# Antibody mutations at the interface with a Cohnella transposase/invertase

The target was a Cohnella transposase/invertase of the TIGR01784 family, possibly a single domain of it: MALEKVLDDIEREGELRGRLEGRLEGKIEGKLEEREQVAMRMIEEQLDADLISRVTGFSLDKIDQLRAQGNN

The starting antibody Fv, numbered sequentially along each chain, was: VH: EVQLVESGGGVVQPGGSLRLSCVASGFTFSDYDMNWVRQAPGKGLEWVAFVSAGSGYKYYAESVRGRFTISRDDSKNTVFLQMDSLRPEDTAIYYCAKDGVPPGKYTGPYYLDHWGQGTLVTVSS VL: QSALTQPASVSGSPGQSITISCTGTSSNDISDLAVSWYRQHPGEAPKAIIFDDKRRPSGISNRFSGSKFGNTASLTISGLQAEDEADYYCAANLFGFRLLFGGGTKVTVL

Here is the predicted structure of the unmutated complex.
Amino acid sequence: MALEKVLDDIEREGELRGRLEGRLEGKIEGKLEEREQVAMRMIEEQLDADLISRVTGFSLDKIDQLRAQGNN
Amino acid sequence: EVQLVESGGGVVQPGGSLRLSCVASGFTFSDYDMNWVRQAPGKGLEWVAFVSAGSGYKYYAESVRGRFTISRDDSKNTVFLQMDSLRPEDTAIYYCAKDGVPPGKYTGPYYLDHWGQGTLVTVSS
Amino acid sequence: QSALTQPASVSGSPGQSITISCTGTSSNDISDLAVSWYRQHPGEAPKAIIFDDKRRPSGISNRFSGSKFGNTASLTISGLQAEDEADYYCAANLFGFRLLFGGGTKVTVL
């Protein structure tokens, strides 16, 4: 449920942005802040690091860093 | 013993269509995400399409979105690439590739661990 | 569109070590992204040799090592052998299950 909701939200937002900007999968990289926000939401949902990495493109080292920053 | 065997390539005119197939063996196909990657003659690799295991999520490179459709039939251990409105720049060897999946059902690997031998698509007038 | 920059070619003699670089662009910074490396012998399909920057798939020799510093990933091949002569591609994992490949590097063993 939580995983499916996250994937659906990512799909919907990416599609909307692509239509509005009329451009580029290539410019998605300039939105690293949104990628981190997606990763943090997935961490909050206690999703597996491999899945978070696959969705966001982040290395496992980066995921570990994000977990340390948001975990208490 | 993982094997991926592509077929369905050929020569077509611009605007034509082809359907590629990739038959998998040596692993539990339904557990793994699948990809298509292409390589134009004398050029590098370009990711084309992705289909998730079980969830039905599909993603495409911008260069093919709206023209290509990836699908899978888990009962036949087969992934497909329907290619419509073909252009000369679609000329390439098309590889089917499997994400490596560690034990567990909801994640693919960070890499393409096995590739087929490829099938050649030539779009020319 | 090839966005990651690799040298067109690198050569070395048997037994030496060589390093292949893979650098992101301003629009595709790879510092935090997982990078994988693929070897392709002539007429064959690519084969994965490194993933998640530095990990080796099962069956890949420890002569292959990966690293990343800032926006540049590197593949090092030590103890260079004739069968290492091939094309090598890096790939970065992008948002949304997408991959971006480098342009490829031809390795020649002299």

All structures and changes in binding described here were computed rather than measured.

## The light-chain CDR1 and neighbouring loops

Heavy-chain G108A with light-chain L33M/R98I produced much weaker predicted binding than the starting design. Light-chain L33 had packed against target R35, G57 and F58, heavy-chain G108 had grazed target D50 and R54, and light-chain R98 had lacked a stable contact. The mutant could not be placed reliably, leaving the cause unresolved.

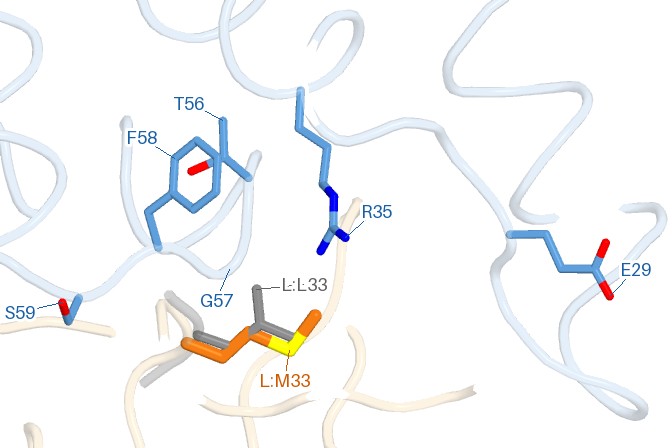
Light-chain L33M near target R35, G57 and F58, with the old side chain gray, the new one orange and target residues blue. Dashes in these pictures mark polar contacts in a single prediction; some don't hold up in repeat predictions, and the text doesn't count them.

When the starting design carried light-chain L33Y/L94F/R98I, its predicted affinity fell sharply. Light-chain L94 had only brushed target E29 and R54 to G57. Two aromatic rings may have crowded this region, although no dependable pose emerged to show it.

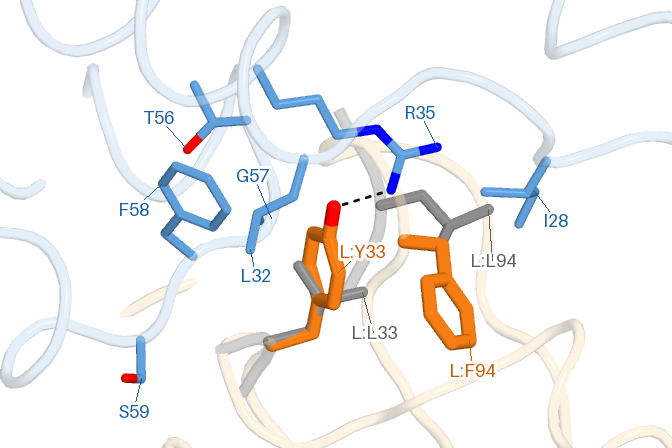
Light-chain L33Y/L94F near target I28, R35, G57 and F58.

Heavy-chain G108E with light-chain D29S/D32S reduced predicted binding and left the pose uncertain. Light-chain D29 had no lasting contact, but D32 had formed a salt bridge with target K62, packed against F58 and hydrogen-bonded backbone to backbone with S59. Serine cannot keep the salt bridge, a loss that may have outweighed any relief of repulsion from target E36.

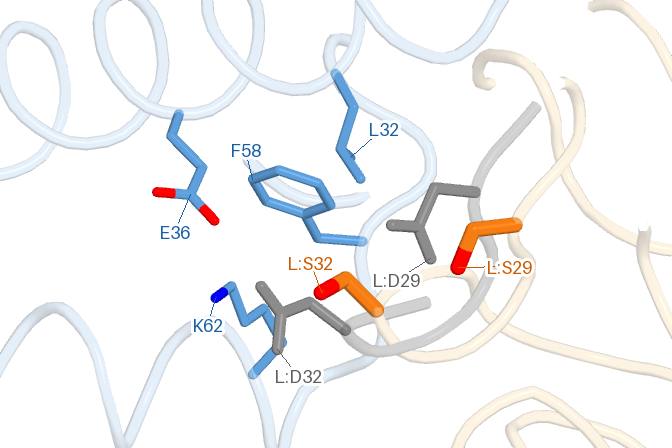
Light-chain D29S/D32S near target E36, F58 and K62.

Heavy-chain K105Y with light-chain L33Q gave essentially unaltered predicted binding, and the starting design was retained. The glutamine still packed against target G57 and F58, and hydrogen-bonded to R35 and the T56 backbone, suggesting that this site accepted a polar side chain. Heavy-chain position 105 made no stable contact with either side chain.

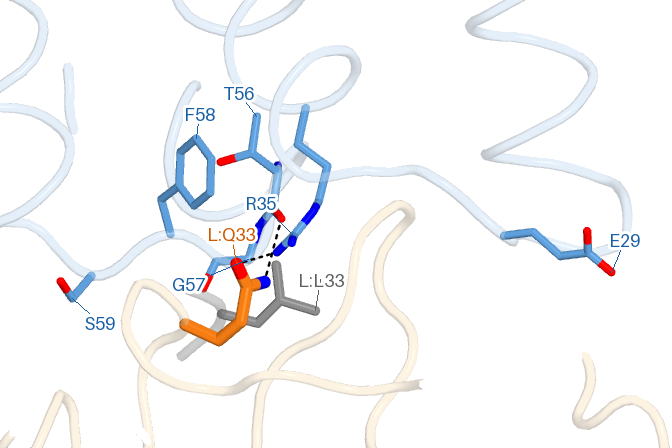
Light-chain L33Q near target R35, T56, G57 and F58.

With heavy-chain N35D and light-chain N93D, predicted affinity dropped steeply. Light-chain N93 had rested against target G57, while heavy-chain N35 had no persistent contact. Both mutations introduced a negative charge, which is costly if buried without a partner, but the lack of a reliable pose left this conjectural.

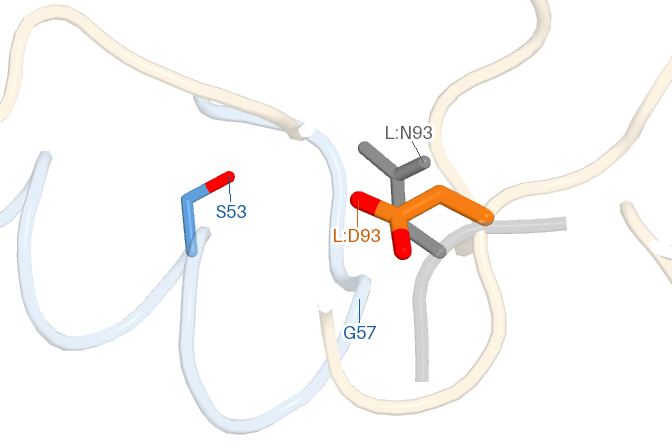
Light-chain N93D near target S53 and G57.

The effect of heavy-chain Y59S with light-chain L33V/R98K was to reduce predicted binding. The shorter valine retained target G57 but no longer reached R35 or F58, and the serine lost the tyrosine's marginal contact with target E11. The lysine remained unengaged, while heavy-chain E62 lost its packing against target E25. Reduced packing plausibly contributed.

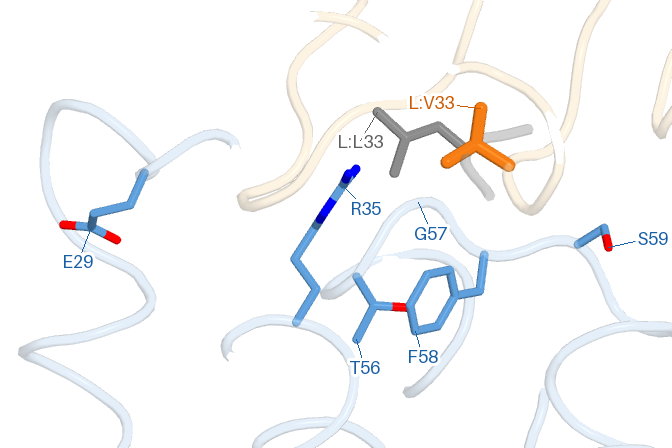
Light-chain L33V near target R35, G57 and F58.

## The heavy-chain CDR2 and the CDR3 loops

Heavy-chain G108V with light-chain L94F/R98I produced far weaker predicted binding, with no credible pose. None of the replaced residues had more than glancing contact with the target, so lost contacts explained little. Glycine permits backbone shapes that other residues resist, and heavy-chain position 108 may have needed that freedom.

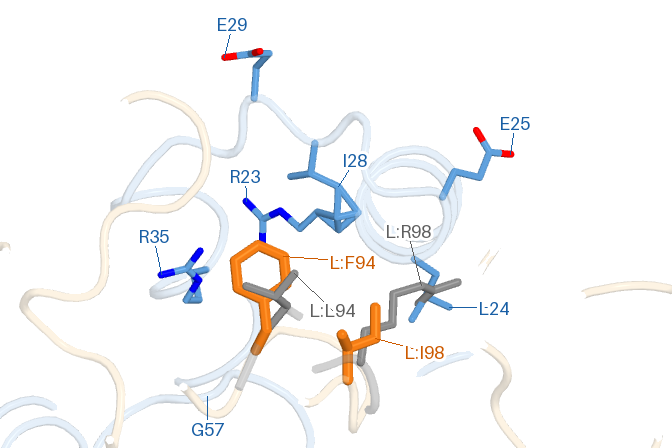
Light-chain L94F/R98I near target E25, I28, E29 and R35.

When the binder carried heavy-chain Y57I/K58T/Y110D, its predicted affinity fell greatly and its placement became uncertain. Heavy-chain Y57 had packed against target L7 and hydrogen-bonded to D8, a bond that an isoleucine side chain cannot make. Heavy-chain Y110 had lightly touched target R54, and K58 had no regular partner. Losing the dual role of Y57 was one possible cause.

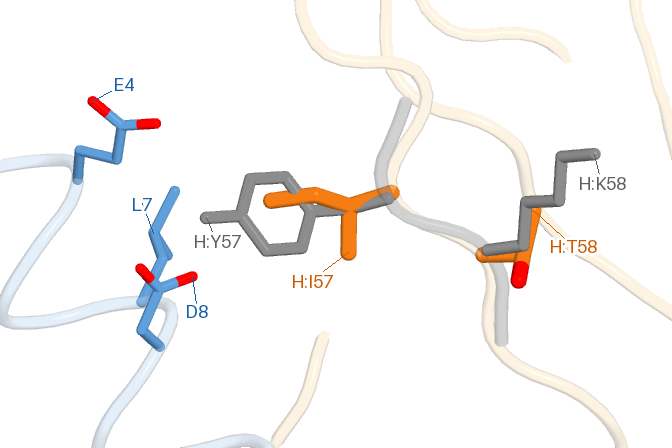
Heavy-chain Y57I/K58T, laid onto the earlier design's pose, near target E4, L7 and D8.

Light-chain A34L/G96I/R98F lowered predicted binding relative to the starting design, still the best design so far. Light-chain A34 and G96 had made backbone hydrogen bonds with target G57 and V55, respectively, and A34 had also packed against S59. Such pairing requires close approach, which leucine at position 34 might have obstructed, but no trustworthy pose was available to check.

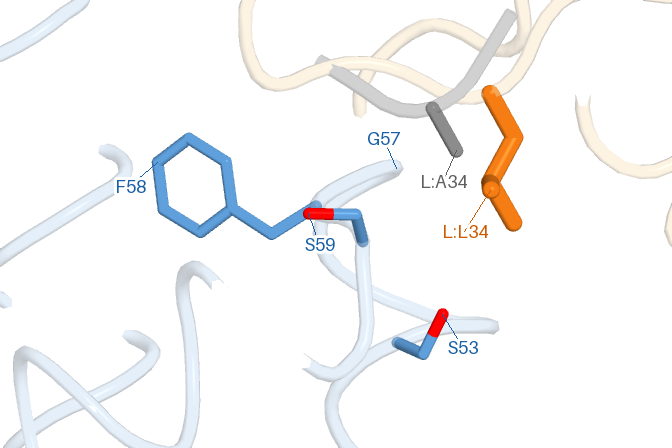
Light-chain A34L near target S53, G57, F58 and S59.

Heavy-chain Y111L with light-chain G96F produced tighter predicted binding, and this mutant became the best design so far. Light-chain F96 kept the backbone bond to target V55 and added packing against it. Neighbouring F95 gained contact with target V55 and T56, and heavy-chain Y57 with target L3, although heavy-chain E62 lost target E25. Better nonpolar packing offered a likely explanation, but an indirect contribution from heavy-chain L111, itself without stable contact, could not be excluded.

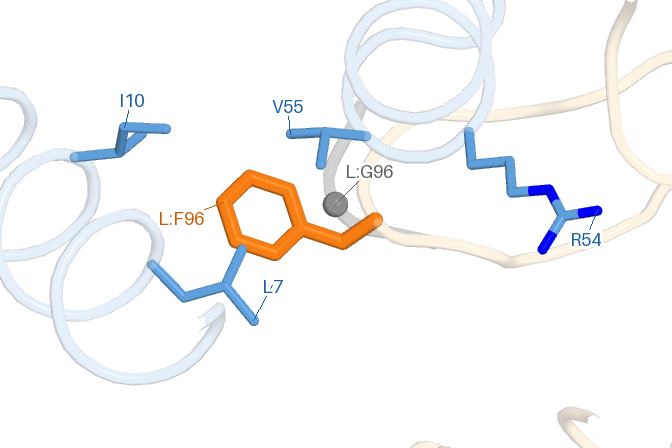
Light-chain G96F near target L7, I10, R54 and V55.

Once light-chain L33F/F95Y was added to that design, predicted affinity fell. Light-chain F33 touched the same target residues as the leucine had. Y95 hydrogen-bonded to target E34 and stayed against R35 and T56, but lost V38 and V55. Its hydroxyl may have drawn the ring away from nonpolar partners, a loss that new heavy-chain contacts with target D50 and R54 apparently did not offset.

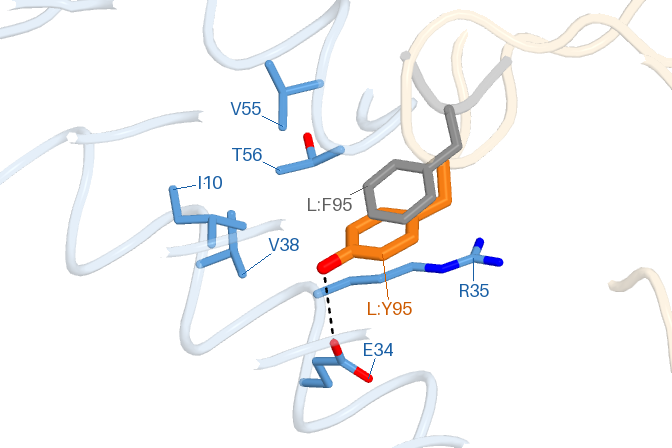
Light-chain F95Y near target E34, R35, V38 and V55.

Heavy-chain P103T with light-chain L33R/F96L, also made on the Y111L/G96F design, boosted predicted binding and became the best design so far. In a shifted pose, light-chain L96 kept the backbone bond to target V55 and packed against I10 and I28, suggesting a good fit among these aliphatic side chains. Heavy-chain Y57 gained a hydrogen bond to target D8, Y110 packed against target R54, and T103 grazed target L3 and L51. Light-chain R33 gave up the leucine's packing and lay near the like charge of target R35, so its own contacts did not explain the gain.

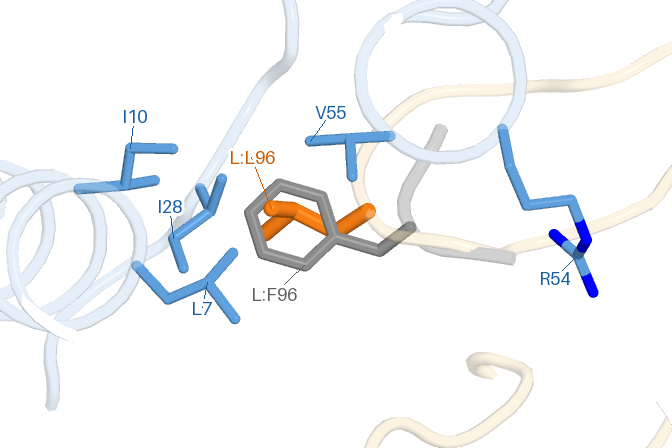
Light-chain F96L near target L7, I10, I28 and V55.

## The aromatic contacts of both chains

On this new background, heavy-chain Y57W with light-chain L94F produced weaker predicted binding. The tryptophan packed against target E4, L7 and E11 but lost the tyrosine's hydrogen bonds to D8 and the E4 backbone. Light-chain F94 exchanged faint contacts along target R54 to G57 for packing against E29. The larger rings seemingly did not compensate for the lost bonds.

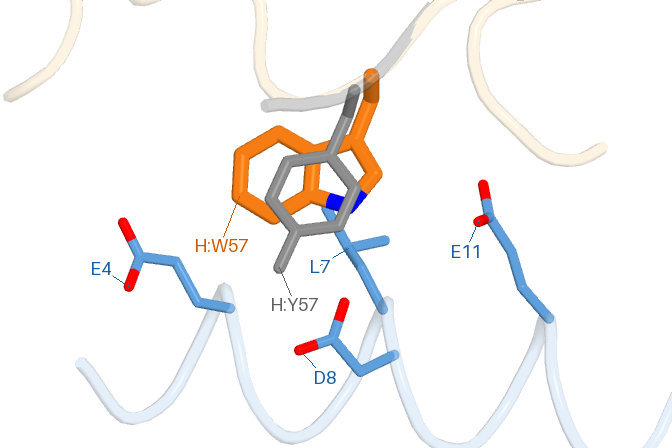
Heavy-chain Y57W near target E4, L7, D8 and E11.

With heavy-chain Y57L and light-chain R33Y/F95N instead, predicted affinity declined. The pose shifted, and heavy-chain L57 held no stable contact. Light-chain F95 had packed against target I10, I28, G30, R35, V38 and T56, whereas the small, polar asparagine merely brushed R35. Light-chain Y33 packed against target G57 and F58, but the loss of two well-engaged rings probably mattered more.

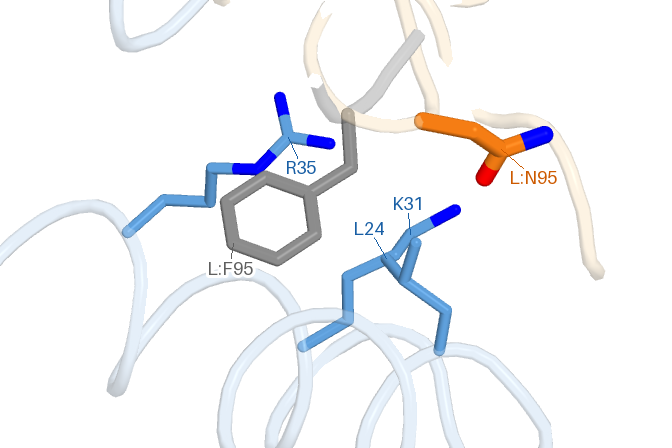
Light-chain F95N, with the old binder laid onto the new pose, near target L24, K31 and R35.

Light-chain D52V/N93E/F95H greatly reduced predicted binding relative to the best design so far, and no reliable pose was obtained. The valine could not reproduce the hydrogen bond from light-chain D52 to the target L60 backbone. The glutamate introduced charge where N93 had met target G57, and histidine placed a more polar ring at the largely nonpolar F95 site. Any of these could have contributed.

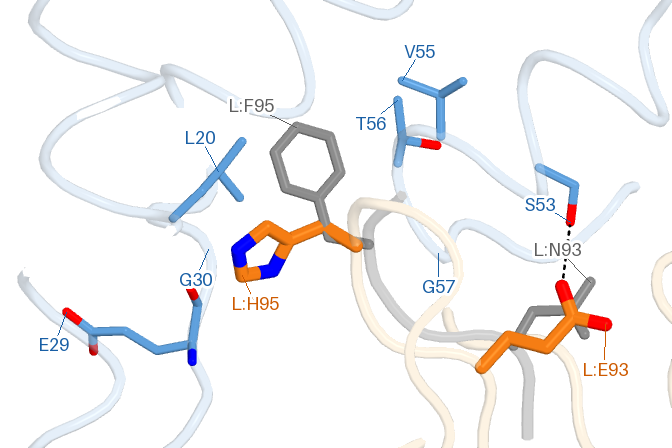
Light-chain N93E/F95H near target G30, V55, T56 and G57.

## The interface as a whole

The best design overall carried heavy-chain P103T/Y111L and light-chain L33R/G96L. Its predicted binding was far stronger than that of the starting design, and its interface was modelled with moderate confidence.

Its sequence was: VH: EVQLVESGGGVVQPGGSLRLSCVASGFTFSDYDMNWVRQAPGKGLEWVAFVSAGSGYKYYAESVRGRFTISRDDSKNTVFLQMDSLRPEDTAIYYCAKDGVPTGKYTGPYLLDHWGQGTLVTVSS VL: QSALTQPASVSGSPGQSITISCTGTSSNDISDRAVSWYRQHPGEAPKAIIFDDKRRPSGISNRFSGSKFGNTASLTISGLQAEDEADYYCAANLFLFRLLFGGGTKVTVL

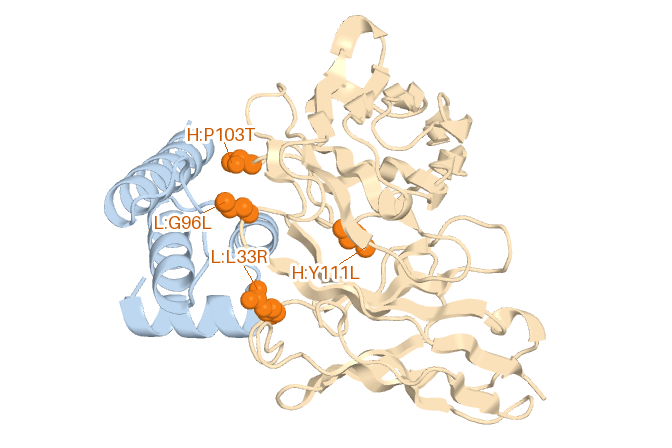
The final complex, with the target pale blue, the binder pale orange and side chains that differ from the start shown as orange spheres.

The predictions favored a nonpolar light-chain CDR3, with phenylalanine at 95, leucine at 96 and phenylalanine at 97 covering target L7, I10, I28, V38, L51 and V55. They also favored tyrosine at heavy-chain 57, which combined packing against target L7 with hydrogen bonds to D8 and the E4 backbone.

Around this core, light-chain D32 and A34 paired with the backbone of target S59 and G57, and light-chain D52 bonded to that of L60. Complementary charges joined light-chain D32 to target K62, heavy-chain D99 to target R54, light-chain R55 to target D50 and heavy-chain R65 to target E25. At light-chain 33, long polar side chains appeared acceptable.

Because every mutant combined mutations, the features to avoid remained inferences. The predictions disfavored mutants that replaced heavy-chain Y57 or G108, made light-chain 95 more polar, enlarged light-chain 34 or 94, placed an acid at light-chain 93, or made light-chain 98 hydrophobic.